Mutations in an antibody Fv modelled against a WXG100 family protein

The binder, an antibody Fv, covered a helical surface of a WXG100 family type VII secretion target from a Chloroflexota bacterium. This surface was largely polar, with arginines, glutamines and aspartates interspersed among small residues such as serine and alanine. All structures and effects on binding were computed, and none was measured.

Target sequence, possibly one domain of the protein: MVSMPGLGDADACDRAAGDCDRAAQQLDGPIQSLSSVRGTVSSGWQGTAADSLGQSVQDRQKTLRQAQTDLRGAASSLRAAASQIRDAYRAQQQRQAQQRSSAALSH

Starting heavy and light chains: VH: EVQLVESGAEVKKPGSSVKVSCKASGGLSDSDYISWVRQAPGQGLEWMGGIYEDDGDTNYAQKFQGRVTITADRSTSTVYMELSGLRSEDTAVYYCARQRLSTENDGLDLWGRGTLVTVSS VL: QSVLTQPPSASGTPGQRVTISCSGSSSDFVMLDVYWYQQLPGTAPKLLIYRNDKRPSGVPDRFSGSKSGTSASLAISGLRSEDEADYYCATLDYSQLPTVFGGGTKLTVL

Here is the predicted structure of the unmutated complex.
């Protein structure tokens, strides 16, 4: 038993896209915090241990940036899905209306 | 208010390199990404690469991989694009442009005025 | 990588509505948001539309965008002589952050 997607499914995709965008935006705080830590390490330390810690902090920052861009990509895909569902729904409604008009004219 | 101020026009010989600068006069946030886009005379826009000014992380278009190097100087809020092995086909206006990837509007929303690089013998 | 196809030119008269199309590779383009840039003669490009149909602050509402499947459109209603410019569509691939531009459309206002 499979129901066809409707306008409610498209709305749900748009809401999920919004959630992904907000989550991506919320990663800015942690990314900025890691930038501050990296700056503190680079200005306050020298040597191999400082270089290693700085690189580790930068690696974590890159991971958070990747999570941010992954969420943006998911949001874009969800908007595309919502658009496709709405287009399919409108096309079906137009076909049904045309079929009813054609039937009414053929007597 | 942020402005992107690019370095002045350059005339270069084939085979040499050019380094164009882009200074963000109002500073950049940690999540801002600076892209380089070029436009040959009478031609369209072509993305070359970009950089997070904050940590120097870069991306390059495949066409320019190995010829372009993008760097940043965080202390001066300046990004640099260096293109090597110049040919006459590299004659173009070179733009820097900002993307705010952490916001809803993540397009190229702020552009420098462009730097004309002319490659001639 | 994806190629974005735009008509090389478009034209209209003041007060008319004009549309500029943008189409791309079916699988990649369908899943990507579309952006539009206006380039007035002798100037840098300016962001006109982001994420298919959104206007940045300061862009008049006579500029509108839409996207359906493999095609996107920029519409300019109430055409004005100052709208004479080159218009570029673009996509942003979040996996690698490259911006891909269309070939551009030169709009002439007659």
């Amino acid at each position: 038993m499979v129901s066809m997607p409707g306008l409610g499914d498209a709305d749900a995709c748009d809401r999920a896209a919004g959630d992904c965008d907000r989550a991506a935006q919320q990663l800015d705080g942690p990314i900025q915090s890691l930038s501050s830590v990296r700056g503190t390490v680079s200005s306050g330390w020298q040597g191999t241990a400082a270089d290693s810690l700085g690189q580790s902090v930068q690696d974590r920052q890159k991971t958070l940036r990747q999570a941010q861009t992954d969420l943006r990509g998911a949001a874009s895909s969800l908007r595309a899905a919502a658009s496709q569902i709405r287009d399919a729904y409108r096309a079906q409604q137009q076909r049904q209306a045309q079929q009813r008009s054609s039937a009414a004219l053929s007597h | 208010e942020v402005q992107l101020v690019e370095s002045g026009a350059e005339v270069k010989k084939p085979g040499s390199s050019v380094k164009v600068s882009c200074k963000a006069s109002g500073g950049l946030s940690d999540s801002d990404y600076i892209s380089w886009v070029r436009q040959a005379p009478g031609q369209g826009l072509e993305w070359m690469g970009g950089i997070y000014e904050d940590d120097g992380d870069t991306n390059y278009a495949q066409k320019f991989q190995g010829r372009v190097t993008i760097t940043a100087d965080r202390s001066t809020s300046t990004v640099y694009m260096e293109l090597s092995g110049l040919r006459s086909e590299d004659t173009a206006v070179y733009y820097c442009a900002r993307q705010r990837l952490s916001t809803e509007n993540d397009g190229l929303d702020l552009w420098g005025r462009g730097t004309l690089v002319t490659v001639s013998s | 990588q994806s190629v974005l196809t735009q008509p090389p030119s478009a034209s209209g008269t003041p007060g008319q509505r004009v549309t500029i199309s943008c189409s791309g590779s079916s699988s990649d383009f369908v899943m990507l948001d579309v952006y539009w840039y206006q380039q007035l003669p002798g100037t840098a490009p300016k962001l006109l539309i982001y994420r298919n149909d959104k206007r940045p602050s300061g862009v008049p509402d006579r500029f509108s965008g839409s996207k359906s499947g493999t095609s996107a459109s920029l519409a300019i209603s109430g055409l004005r002589s100052e709208d004479e410019a080159d218009y570029y569509c673009a996509t942003l691939d979040y996996s690698q952050l490259p911006t891909v531009f269309g070939g551009g459309t030169k709009l002439t206002v007659l």

Residues were numbered sequentially along each chain, not by an antibody scheme. Binder residues are marked heavy or light. Each variant was compared with the template, the best design up to that point.

Light Met31Ile + Leu92Tyr altered a CDR-L1 methionine that lay against target Ser77 and made a backbone hydrogen bond to Ser76, along with a CDR-L3 leucine that had no consistent target contact. Predicted affinity decreased. The variant could not be placed reliably on the target, so its contacts were unknown and neither mutation could be singled out.

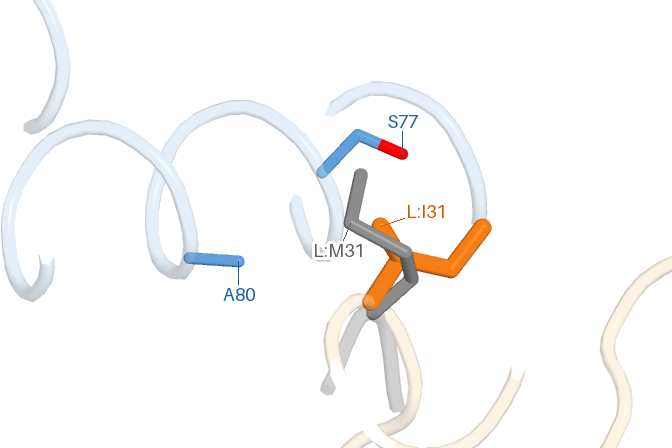
Light Met31Ile near target Ser77 and Ala80, with the old side chain gray, the new one orange and target residues blue. Dashes in these pictures mark polar contacts in a single prediction; a bond that most other predictions lack is treated as absent in the text.

Heavy Tyr52Ile + Ser102Arg replaced a CDR-H2 tyrosine resting on target Arg65 and a CDR-H3 serine that hydrogen-bonded to Asp28 and, through the backbone, to Arg72. The calculation strongly disfavored the pair. No dependable binding mode emerged. Removing the ring and placing a long cation near target Arg72 were both plausible causes.

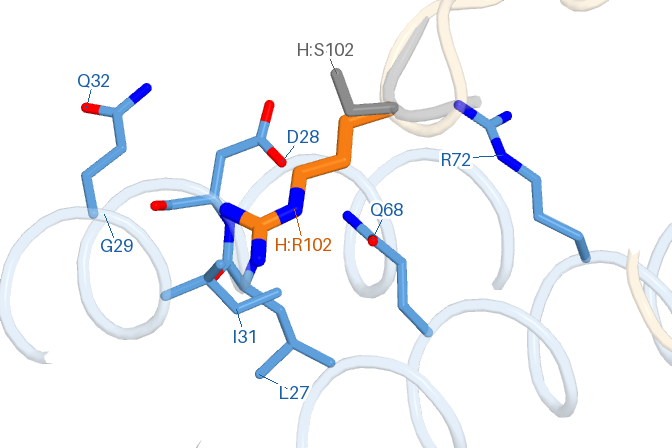
Heavy Ser102Arg, with the variant laid onto the template pose, near target Asp28, Gln32, Gln68 and Arg72.

Heavy Tyr52Asp exchanged the same ring on target Arg65 for a carboxylate. The result was a large predicted loss, and the position of the Fv became uncertain. Although aspartate can pair with arginine, this site probably needed the broad face of a ring, which neither aspartate nor isoleucine offered.

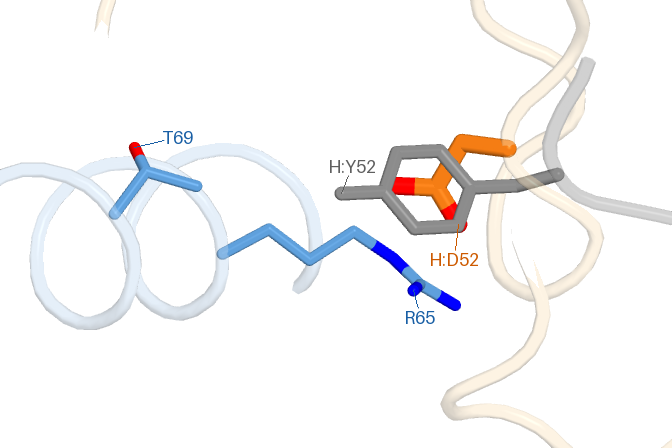
Heavy Tyr52Asp, with the variant laid onto the template pose, beside target Arg65 and Thr69.

Heavy Ser102Asp put a negative charge in place of the serine bonded to target Asp28 and Arg72. Predicted affinity fell sharply. The model gave no trustworthy contacts, but repulsion from target Asp28 was a likely explanation.

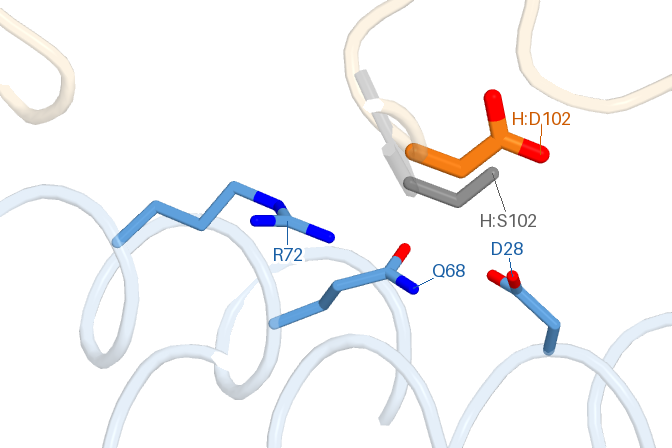
Heavy Ser102Asp with target Asp28, Gln68 and Arg72.

Light Asp33Thr changed a CDR-L1 residue that formed a salt bridge with target Arg79 and met Ser76 through packing and a backbone hydrogen bond. Predicted affinity was essentially unchanged, and the template was kept. The threonine hydrogen-bonded to Ser76, while the salt bridge and several contacts elsewhere disappeared. The pairing with Arg79 therefore seemed dispensable when a short polar side chain still reached Ser76.

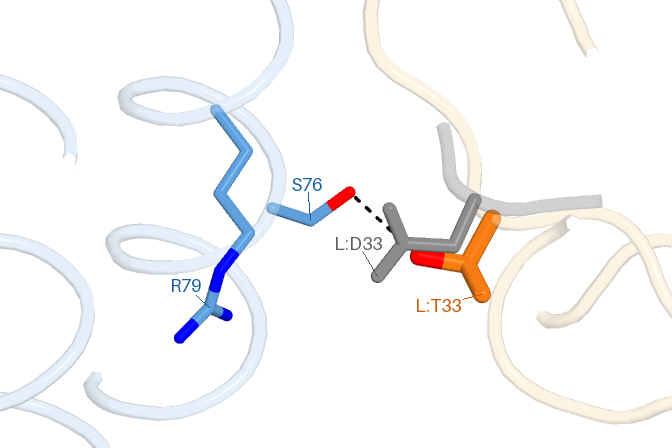
Light Asp33Thr with target Ser76 and Arg79.

Heavy Asp106Tyr altered a CDR-H3 aspartate that had no persistent contact with the target. It produced a predicted gain and became the new template. The tyrosine packed against target Thr69 and Arg72, and light Arg51 gained a hydrogen bond to the Arg72 backbone, although heavy Asp30, Asp54 and Asp55 each lost a polar contact. The ring probably helped by covering the threonine methyl group and the long arginine side chain, surface that the aspartate had left unused.

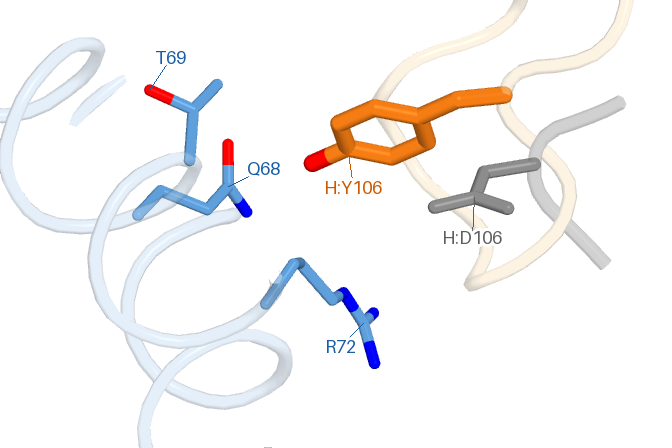
Heavy Asp106Tyr with target Gln68, Thr69 and Arg72.

Light Met31Leu substituted the methionine lying by target Ser76 and Ser77. Despite the similar size and hydrophobicity of the two residues, the calculation showed a large loss, with no well-defined complex. Together with the earlier isoleucine variant, this suggested that a flexible, unbranched chain fitted the helix better than a branched one.

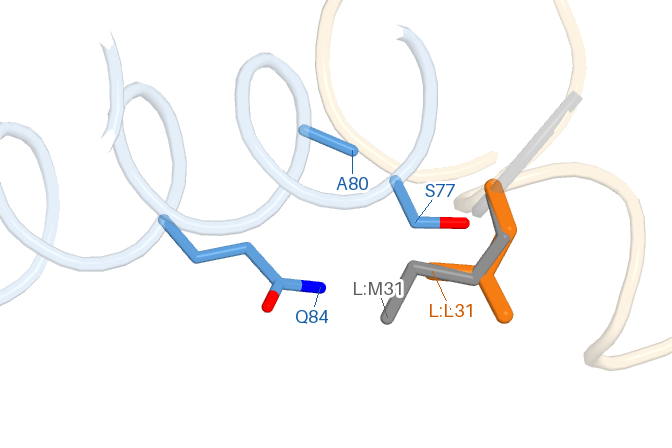
Light Met31Leu with target Ser77, Ala80 and Gln84.

Heavy Leu101Ala + light Leu97Phe changed two leucines in the third CDRs, the first only grazing target Asp28 and Gln68 and the second grazing Thr69. Predicted affinity decreased steeply, and the Fv had no reliable placement. Such marginal contacts did not explain the result, though either leucine may have supported the shape of its loop.

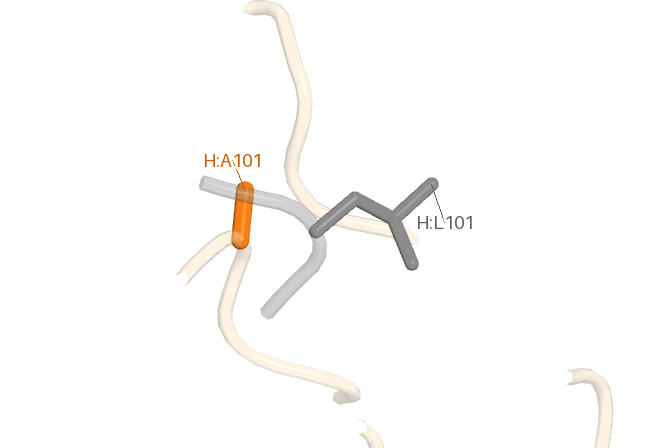
Heavy Leu101Ala, with the variant laid onto the template pose and no target residue close enough to be drawn.

Heavy Asp54Glu + light Asp33Glu lengthened two acidic side chains. Heavy Asp54, in CDR-H2, hydrogen-bonded to target Ser35 and Gln61 and held Arg38 by a salt bridge and a backbone hydrogen bond, while light Asp33 hydrogen-bonded to Ser76. The pair was disfavored by the calculation. Heavy Glu54 kept the Ser35 bond and formed salt bridges with Arg38 and Arg65, but lost the Gln61 bond and the backbone bond. Light Glu33 merely packed on Ser76, and heavy Tyr106 lost its packing on Thr69. The added length at one or both sites apparently disturbed more than the extra salt bridge repaid.

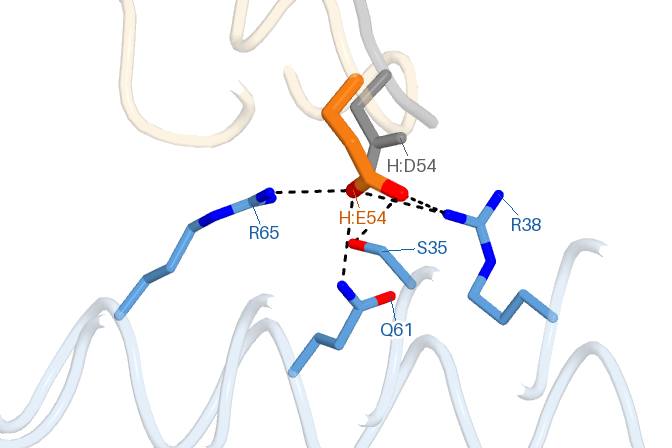
Heavy Asp54Glu with target Ser35, Arg38, Gln61 and Arg65.

Heavy Asp30Leu replaced a CDR-H1 aspartate that, in this template, touched and hydrogen-bonded to target Ser35. A large predicted loss followed, and the binding mode was unresolved. Leucine is bulkier and has no side-chain hydrogen-bonding group, so it was probably a poor match for this polar patch.

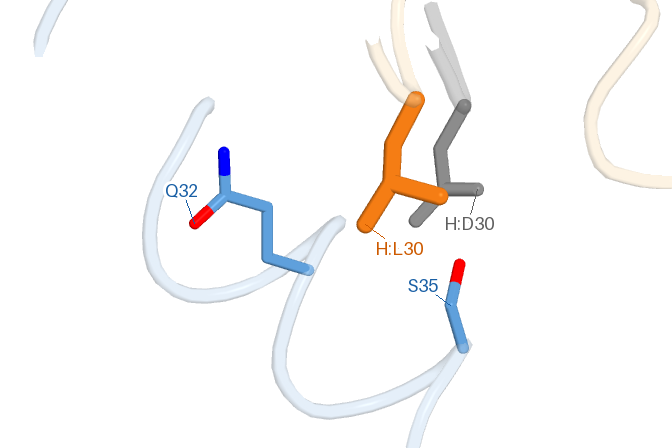
Heavy Asp30Leu with target Gln32 and Ser35.

Light Val30Phe + Tyr94Thr enlarged a CDR-L1 valine in faint contact with target Ala80 and Gln84, and shortened a CDR-L3 tyrosine that packed on Arg72 and Gly73 and made a backbone hydrogen bond to Thr69. This combination was heavily disfavored by the calculation, which found no convincing pose. Glycine leaves room on a helix for a flat ring, so losing the tyrosine may have been costly, but the phenylalanine could also have contributed.

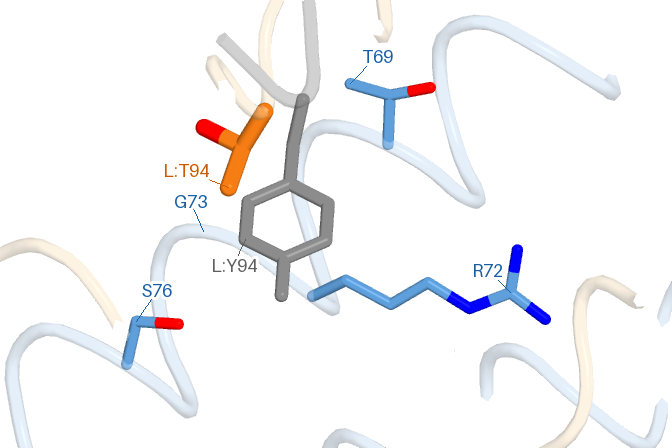
Light Tyr94Thr with target Thr69, Arg72, Gly73 and Ser76.

Heavy Ser102Asn changed a serine that by now only brushed target Asp28. Predicted affinity increased, and the mutation was carried forward. The asparagine also made little contact with Asp28, but heavy Asp54 regained its salt bridge with Arg65 and heavy Asp55 its backbone hydrogen bond to Gln58. Local contacts did not account for the gain, which may have been indirect. The contrast with aspartate, which has nearly the same shape, suggested that staying neutral mattered here.

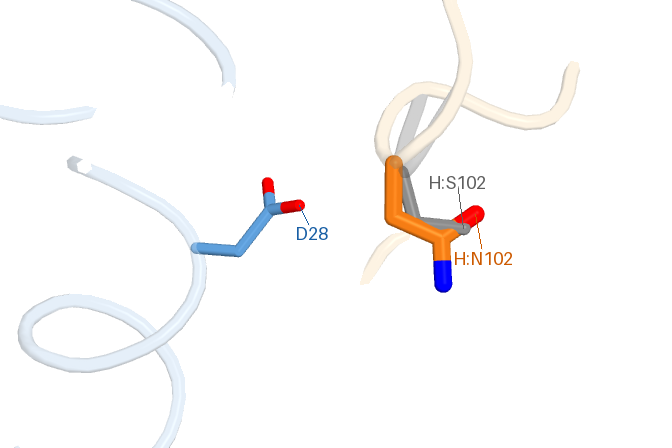
Heavy Ser102Asn beside target Asp28.

Light Arg51Tyr removed a CDR-L2 arginine that formed a salt bridge with target Asp21 and hydrogen-bonded to the Arg72 backbone, while lying close to the positive charges of Arg72 and Arg79. The predicted loss was large, and no credible arrangement of the complex remained. The arginine's two attractive contacts presumably outweighed the nearby repulsion.

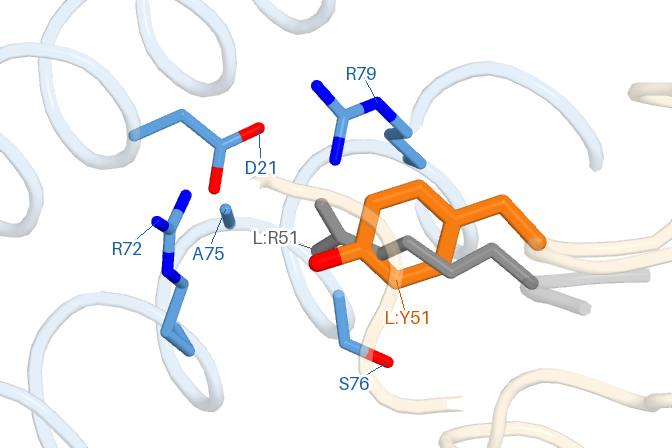
Light Arg51Tyr with target Asp21, Arg72, Ser76 and Arg79.

Light Tyr94Lys replaced the ring over target Arg72 and Gly73, this time as a single mutation. Predicted affinity dropped steeply, and the Fv could not be positioned with confidence. Lysine would give up the flat packing surface and bring a positive charge next to Arg72. Both this variant and the one with threonine were consistent with a need for the ring.

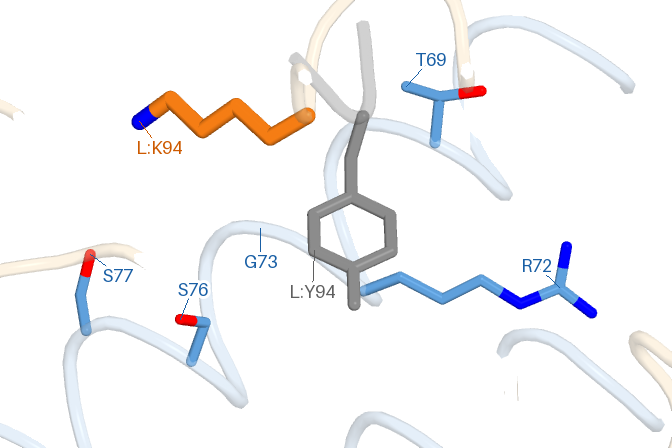
Light Tyr94Lys with target Thr69, Arg72, Gly73 and Ser77.

Heavy Asp55Asn + Tyr106Asp neutralized a CDR-H2 aspartate that formed a salt bridge with target Arg65 and met Gln58 through packing and a backbone hydrogen bond. It also reverted the tyrosine on Thr69 and Arg72. The calculation strongly disfavored this variant. Heavy Asn55 made hydrogen bonds with Arg38, Gln58, Gln61 and Arg65, and heavy Asp106 paired with Arg72, but heavy Asp54 lost its Arg38 salt bridge and Gln61 bond. Given the earlier gain from the tyrosine, its removal probably explained part of the loss, which the new polar contacts did not offset.

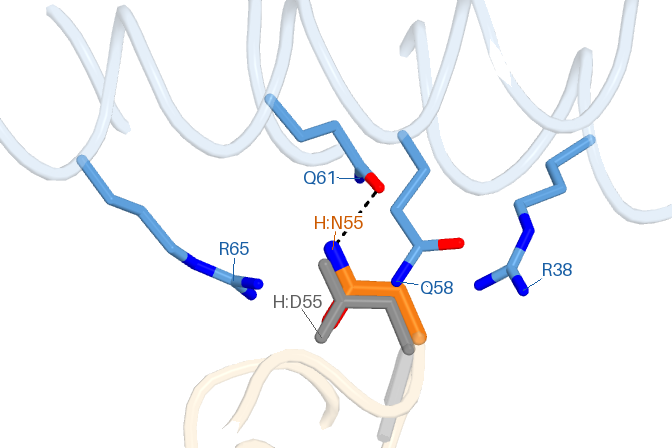
Heavy Asp55Asn with target Arg38, Gln58, Gln61 and Arg65.

Heavy Asp30Ser + Asp55Phe replaced two aspartates. The first packed on target Gln32 and Ser35 and made a backbone hydrogen bond to Arg65, and the second contacted Gln58 and paired with Arg65. The result was a predicted gain, and the variant became the template. Both backbone bonds survived, heavy Ser30 hydrogen-bonded to Gln32, and heavy Phe55 packed across Gln58, Lys62 and Arg65. Heavy Leu101 also came to rest on Arg65, which lost its salt bridges to heavy positions 54 and 55. Covering these long side chains may have been worth more than pairing with their exposed charges, although the two mutations were not tested separately.

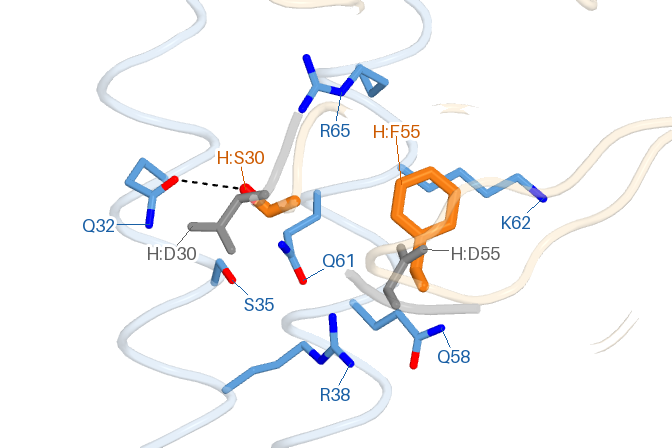
Heavy Asp30Ser + Asp55Phe with target Gln32, Ser35, Gln58, Lys62 and Arg65.

Heavy Tyr106Trp enlarged the ring on target Thr69 and Arg72. Predicted affinity decreased greatly. The Fv shifted on the target, and the tryptophan packed instead on Lys62, Arg65 and Gln66. Heavy Ser30 lost both hydrogen bonds, and heavy Asp54 lost its backbone bond to Arg38. The indole was probably too large for the space the tyrosine had filled.

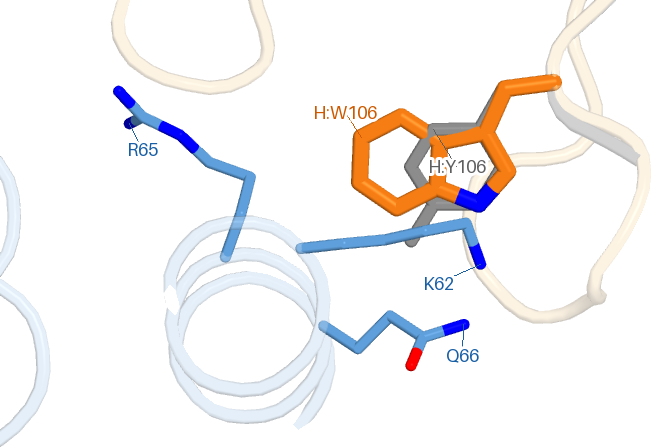
Heavy Tyr106Trp, with the template laid onto the new pose, beside target Lys62, Arg65 and Gln66.

The best design overall carried heavy Asp30Ser + Asp55Phe + Ser102Asn + Asp106Tyr and an unchanged light chain. It showed a large predicted gain over the starting design, with an interface modelled at moderate confidence.

Final sequences: VH: EVQLVESGAEVKKPGSSVKVSCKASGGLSSSDYISWVRQAPGQGLEWMGGIYEDFGDTNYAQKFQGRVTITADRSTSTVYMELSGLRSEDTAVYYCARQRLNTENYGLDLWGRGTLVTVSS VL: QSVLTQPPSASGTPGQRVTISCSGSSSDFVMLDVYWYQQLPGTAPKLLIYRNDKRPSGVPDRFSGSKSGTSASLAISGLRSEDEADYYCATLDYSQLPTVFGGGTKLTVL

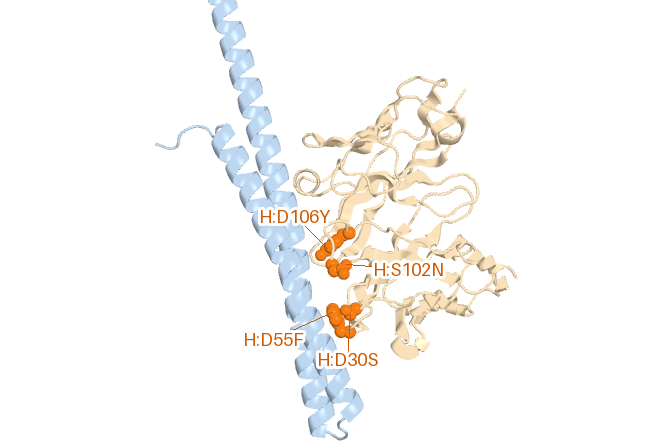
The final complex, with the target pale blue, the binder pale orange and side chains that differ from the start as orange spheres.

Taken together, the predictions favored aromatic rings laid over the target's long polar side chains, especially Arg65 and Arg72. Heavy Tyr52 and Phe55 covered the first, with Phe55 supported only in combination with heavy Ser30, and heavy Tyr106 and light Tyr94 covered the second. The favored designs kept arginine at light 51 for target Asp21, aspartate at heavy 54 for Arg38, and unbranched methionine at light 31 against Ser77. Compact polar residues suited heavy 30, heavy 102 and light 33, with a neutral one preferred at heavy 102 beside target Asp28. The calculations argued against a negative charge there, against leucine at heavy 30 or light 31, and against tryptophan at heavy 106. They also disfavored trading a packed ring for a charged side chain, even where a salt bridge with a target arginine looked available.